User: How does this nanobody sit on its target, methionine--tRNA ligase from the Patescibacteria group?

Starting design: QVQLQESGGGLVQAGGSLRLSCAVSGITVSELYMYWYRQAPGKQRELVAIIFKSGSTTYADSAKGRFTISRDNTKNTVYLQMDNLKPEDTAVYYCNAVLKKNRYWGQGTQVTVSS

Target: MINIDDFAKVEIKVGLVTQAEDVEKSNKLIRLQVDFGKEELRTIFTGVRTFGYAPEDFTDKQFLFVTNLEPRKMMGEESQGMILAVDGQDKPFFVTAAGLPLGAKVS

The two are predicted to dock like this:
């Protein structure tokens, strides 16, 4: 069981995926370029190709992301967050945020 | 080479209106996410409005209901119509574009709202 102060440590924000591409030499990873309304775009990886997801499932769409994870090295690049998903029976489903302000925080 | 050029800034009395323009060259404007940012003296640059490639729009709370972002694909230009201006809207306004992983900035245009 966690308390509200533990939850408050996690930052979840709306981001727009401006580019998505399959990662060369990986059968799992899709690379996302994500705009949170700040000056720099973030690179975020998600490992969902084996579930049948493709770059067009992400490009031009808004989702929820964890934005304050410790960066992780992935295929020689850093992942600067994590896209939120709901575990489904056969595959994860992503939480869409269409029409919401970029960088808006979930609370 | 993508280039952005703002115009339309100036001095206006509170309650007045201005229309900013952002002329885009080097690419068709409909291929871009286009933004207006502003930076008031001593403050961080803040997002004001977005027009998506689809044409849909979003606004910061401070701009909602008063400002309108729009795009004219035939003139390759994005606009910010600012109505009911307030002294706190005084800032340098920047247009900005994202194409895939790259962000491009204009040089900015000054908007000054007197009380």

Expert: Every structure and binding effect described here is computed, not measured. Numbering runs sequentially along each chain, without an antibody scheme.

The binder's Y33, F52 and V98 cover a patch formed by target L16, T18 and L41, while its I50 meets target L102. Binder Y35 hydrogen-bonds to target D35. Salt bridges join the binder's R45, K53 and R103 to the target's E39, D60 and D35, respectively. This design is the first parent sequence.

User: Does the Y33H, V98Y design bind more tightly than the parent sequence?

Expert: No, predicted binding is much weaker. In CDR1, Y33 lies against target L16 and T18 and hydrogen-bonds to D60; in CDR3, V98 meets target T18 and L41. Histidine may cover less surface and tyrosine may crowd its site, but no reliable pose shows this.

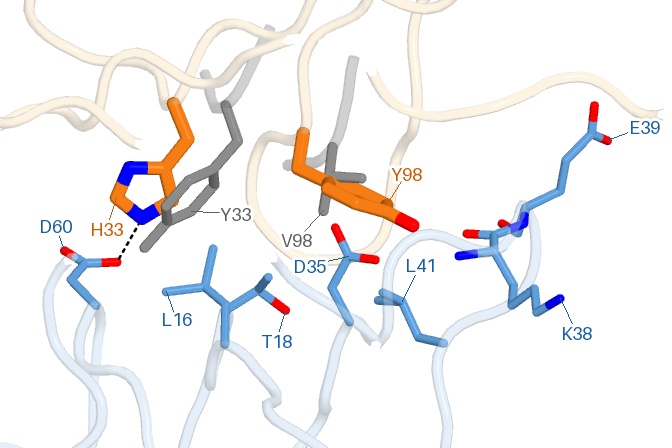
Y33H and V98Y near target L16, T18, L41 and D60, with old side chains gray, new ones orange and target residues blue. Here and below, any dashes link polar atoms that lie close in one sampled model; a bond that most other predictions lack is treated as absent in the text.

User: Stronger or weaker with Y33R and F52L?

Expert: Weaker, by prediction, with no dependable pose. Both original rings rest on target L16, so a charged arginine and a smaller leucine may together cover that nonpolar side chain poorly.

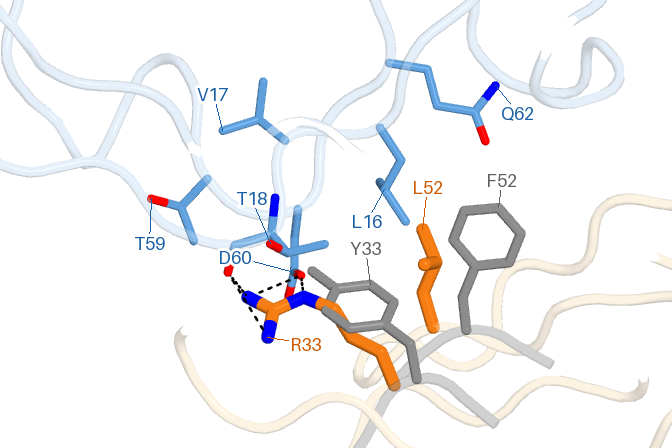
Y33R and F52L beside target L16, T18, D60 and Q62.

User: How do Y35V and K53N alter the interaction?

Expert: It is predicted to diminish. The binder's placement becomes uncertain, but valine cannot supply Y35's hydrogen bond to target D35, and neutral asparagine cannot replace K53's salt bridge to target D60.

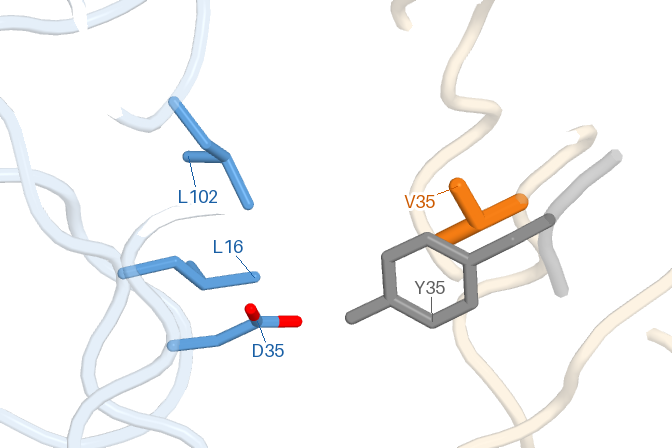
Y35V near target L16, D35 and L102.

User: Tighter or looser after T58I and R103H?

Expert: Much looser in the prediction, without a settled pose. T58 only grazes target G99 and L100, whereas R103 pairs with target D35 and hydrogen-bonds to the backbone of K38 and E39. A short, mostly neutral histidine probably cannot do the same, though neither swap is isolated.

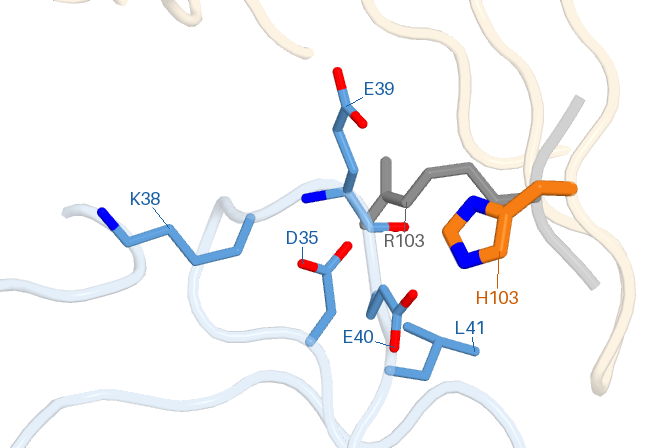
R103H near target D35, K38 and E39.

User: Do F52G and V98A reduce affinity?

Expert: Yes, predicted affinity decreases. F52 leans on target L16 and Q62, and V98 on target T18 and L41. Trimming both presumably leaves gaps, although the new arrangement is unresolved.

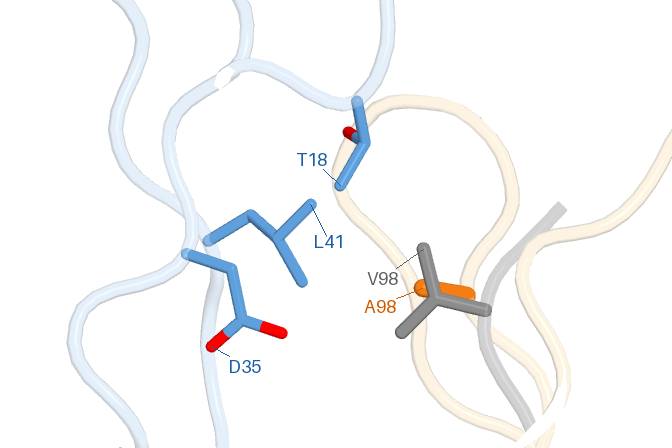
V98A near target T18, D35 and L41.

User: Does Y33P with K53Y bind more tightly than the parent sequence?

Expert: No, computed binding is far weaker, with no clear placement. The swaps remove a hydrogen bond and a salt bridge to target D60, and proline may also distort the binder's backbone.

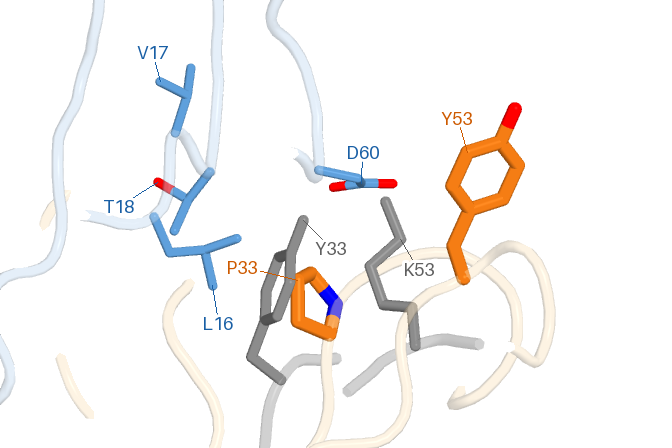
Y33P and K53Y beside target L16, T18 and D60.

User: Pick the word for F52S with R103E: stronger or weaker?

Expert: Weaker, by a large predicted margin. No trustworthy pose emerges, but serine probably covers little of target L16, and glutamate brings negative charge where R103 meets the acidic target D35 and E39.

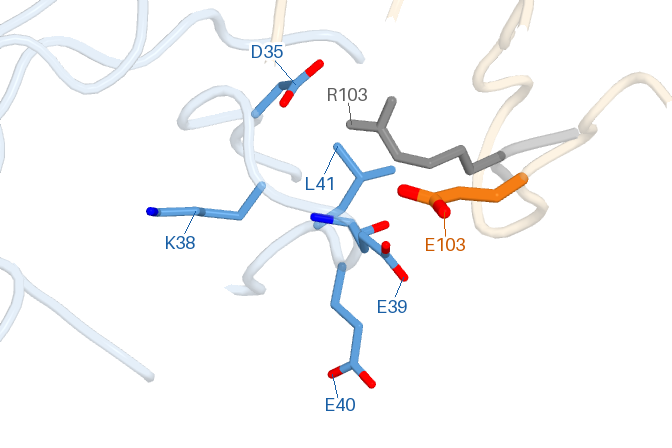
R103E, laid onto the parent sequence's pose, near target D35, K38 and E39.

User: What do Y33L and R103K do to the interaction?

Expert: They leave it about unaltered in the prediction. L33 touches target T18 but loses L16 and D60. K103 keeps the bridge to target D35 and the backbone bond to K38, though not to E39. Binder Y35 and F52 pick up target L16 and D60, perhaps compensating, while packing on target D35, Q62 and L102 is lost. The parent sequence stays.

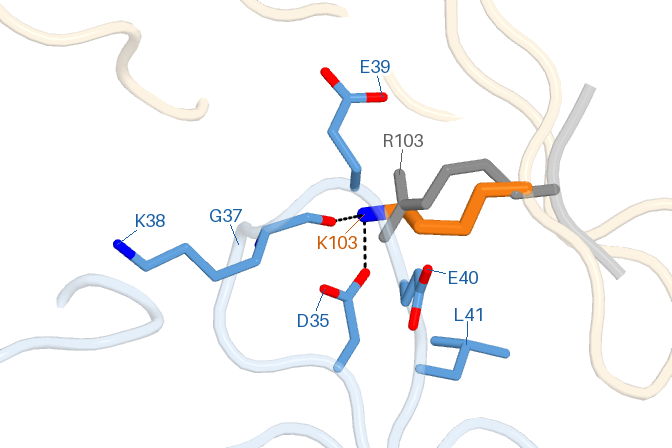
R103K beside target D35, K38, E39 and L41.

User: Tighter or looser after Y33W and K53D?

Expert: Far looser, as modelled, and the pose is uncertain. Aspartate may repel target D60, which K53 attracts, and tryptophan may be too bulky for Y33's place on target L16 and T18.

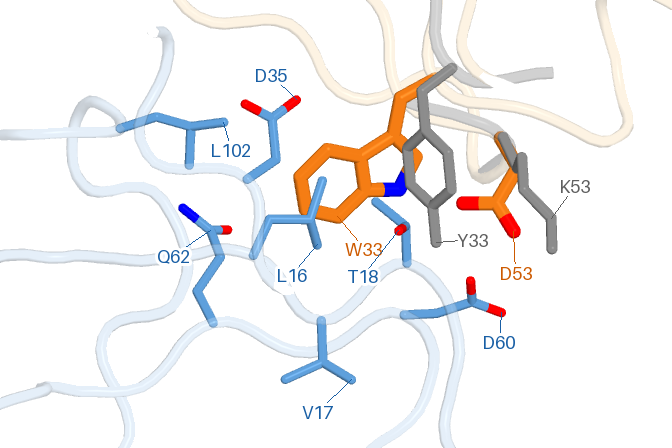
Y33W and K53D, overlaid on the parent sequence's pose, near target L16, T18 and D60.

User: Do Y33S and R103K lower affinity?

Expert: Yes, expected affinity drops sharply, leaving no reliable pose. This design differs from Y33L with R103K only at binder position 33, so serine is worse than leucine there, probably because it is too small and polar to cover target T18.

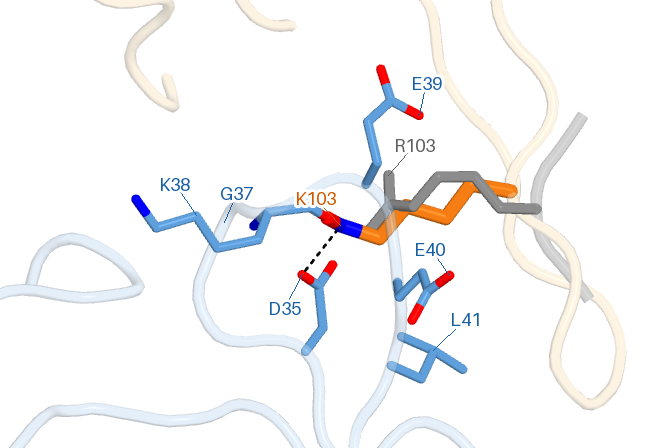
R103K near target D35, K38 and E39.

User: Does F52L with T58N bind more tightly than the parent sequence?

Expert: Yes, it is predicted to bind much more tightly. In CDR2, L52 keeps target L16 but lets go of Q62, while N58 brushes target Q62 and P101 as well as G99 and L100. Such light contacts do not explain so large a gain, and neither swap can take sole credit. This design becomes the parent sequence.

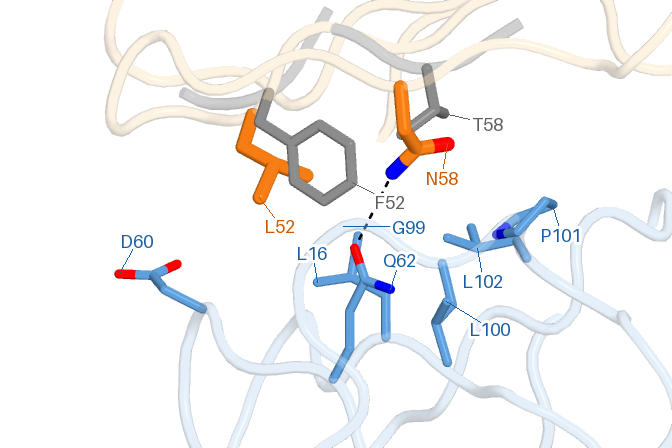
F52L and T58N near target L16, Q62, G99, L100 and P101.

User: Is binding stronger or weaker with Y33L and Y35L?

Expert: Much weaker, by prediction, with the placement unresolved. Leucines cannot make the tyrosines' hydrogen bonds to target D60 and D35. L33 is tolerated in an earlier design, which casts suspicion on Y35L, but the backgrounds differ.

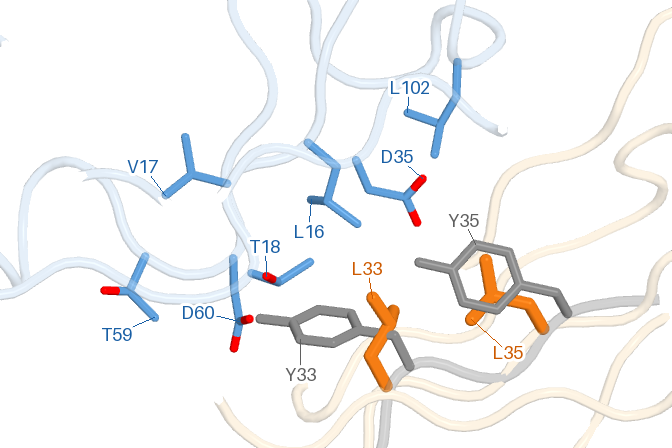
Y33L and Y35L beside target L16, T18, D35 and D60.

User: How do N58I and K100Q change the interaction?

Expert: Its computed strength is essentially unchanged. I58 settles against target Q62 and G99, which N58 only skims, and binder L47 reaches target L102. Like K100, Q100 bonds through its backbone to target T18 and rests on Q19, suggesting that positive charge is dispensable there. Neither swap is kept.

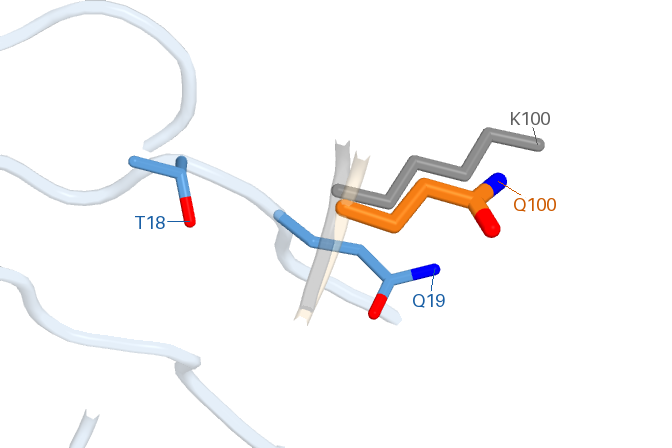
K100Q beside target T18 and Q19.

User: Tighter or looser after Y59W and R103Y?

Expert: Much looser, as predicted. Y59 has no steady contact, and W59 merely grazes target P101. Y103 hydrogen-bonds to target D35 and the L41 backbone, but loses arginine's salt bridge and its bonds to the target's K38 and E39 backbone. Binder Y37 also shifts from target G37 to K38. The missing charge is a plausible cause.

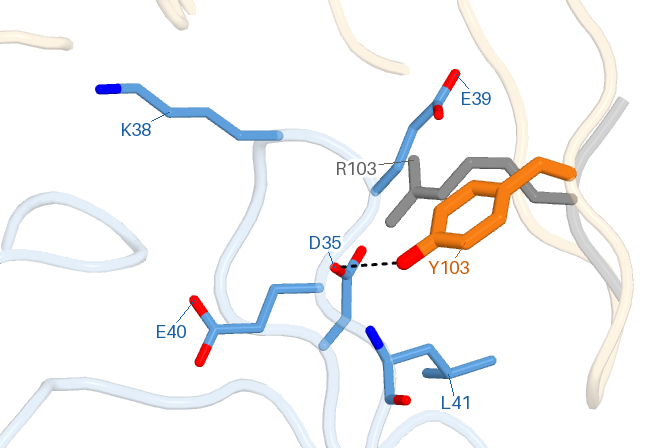
R103Y near target D35, E39 and L41.

User: Do Y33R and R103K reduce affinity?

Expert: Yes, predicted affinity falls steeply, and no convincing pose remains. Lysine can reach target D35 in an earlier design, so the likelier problem is arginine replacing the ring on target L16 and T18, though that is unproven.

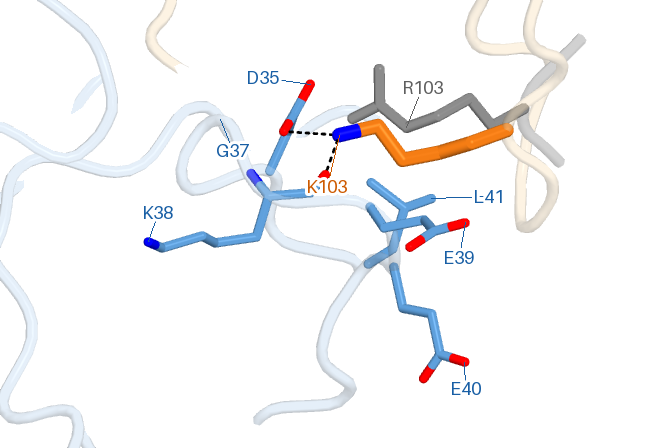
R103K with target D35, K38 and E39.

User: Does Y33Q with Y35N bind more tightly than the parent sequence?

Expert: No, modelled binding is far weaker, with no firm placement. Amides can hydrogen-bond, but these probably lack the tyrosines' reach toward target D60 and D35, and their broad packing surface.

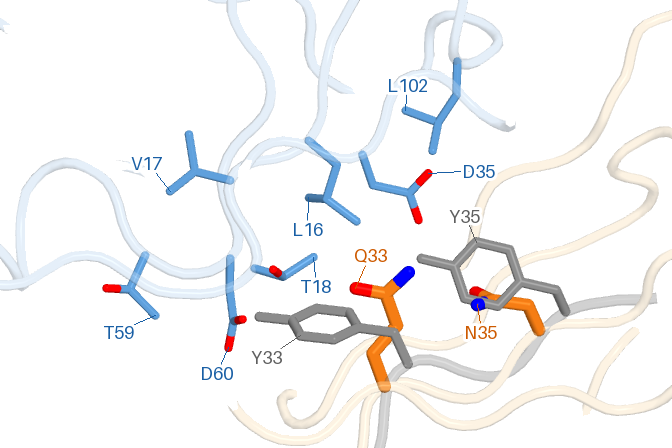
Y33Q and Y35N near target L16, T18, D35 and D60.

User: Stronger or weaker for Y35H with K100D?

Expert: Much weaker in the prediction. H35 still hydrogen-bonds to target D35 but no longer packs against it, and D100 retains the contacts with target T18 and Q19. So small a change hardly explains the drop; adding negative charge near an acidic surface may contribute.

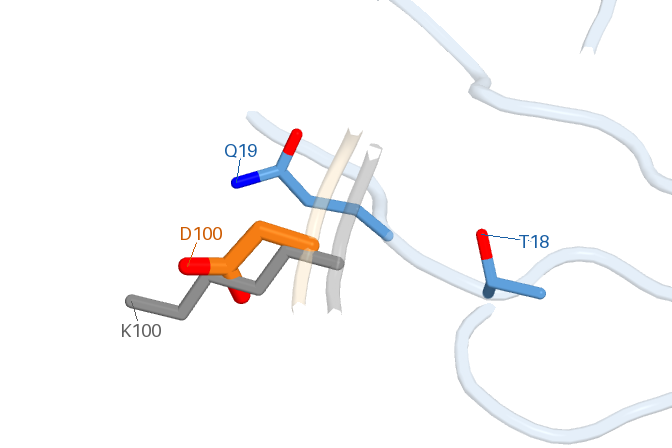
K100D beside target T18 and Q19.

User: How do Y33F and K53L alter the interaction?

Expert: It is predicted to strengthen. F33 loses the hydrogen bond to target D60 but still covers L16, T18 and D60. In this parent sequence K53 scarcely reaches target D60, whereas L53 packs against it and bonds to it through the backbone. Binder L52 and S54 also engage D60, and binder L47 meets target L102, though R45's bridge to target E39 is lost. CDR2 seems to sit closer, and both swaps are kept.

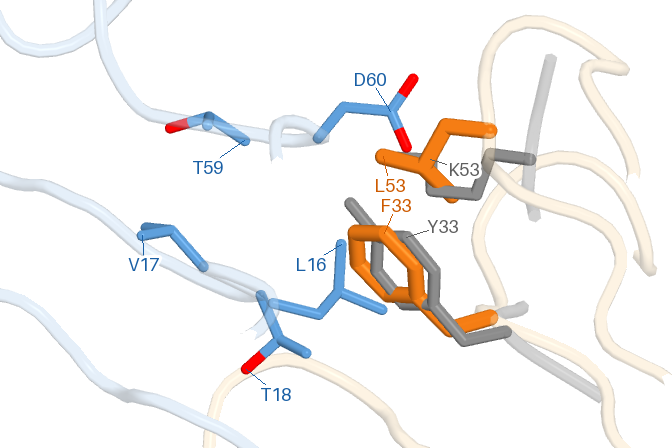
Y33F and K53L beside target L16, T18 and D60.

User: Which design is best overall?

Expert: The one carrying Y33F, F52L, K53L and T58N, predicted to bind far better than the start. In its confidently modelled interface, N58 hydrogen-bonds to target Q62 and the L100 backbone.

Final design: QVQLQESGGGLVQAGGSLRLSCAVSGITVSELFMYWYRQAPGKQRELVAIILLSGSTNYADSAKGRFTISRDNTKNTVYLQMDNLKPEDTAVYYCNAVLKKNRYWGQGTQVTVSS

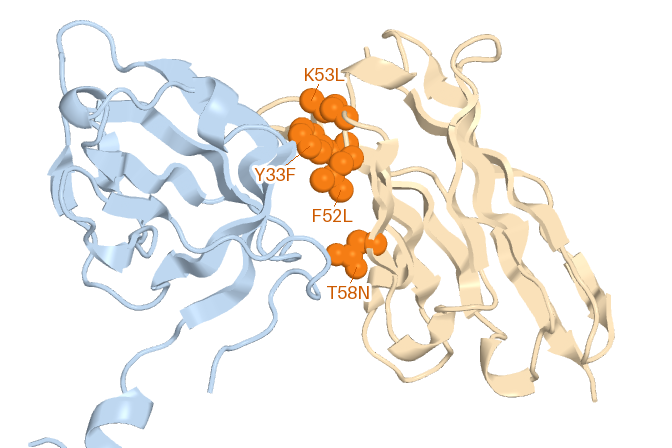
The whole final complex, target pale blue and binder pale orange, with side chains that differ from the start as orange spheres.

User: What does this target want from a binder?

Expert: The swaps come in pairs, so most single-position preferences are inferences. The predictions favor nonpolar cover over target L16, T18 and L41, supplied by binder F33, L52 and V98. Around target D35 they favor tyrosine at binder position 35 and a long, positive side chain at 103, with arginine also holding the neighboring target backbone.

Target D60 appears to need no salt bridge when binder L53 and S54 provide packing and backbone hydrogen bonds. At binder position 58, asparagine or isoleucine seems acceptable, as does lysine or glutamine at 100.

The predictions disfavor designs with polar, charged or proline replacements at binder position 33, smaller residues at 35, tiny ones at 52, a size change at 98, no positive charge at 103, or acidic residues at 53, 100 or 103.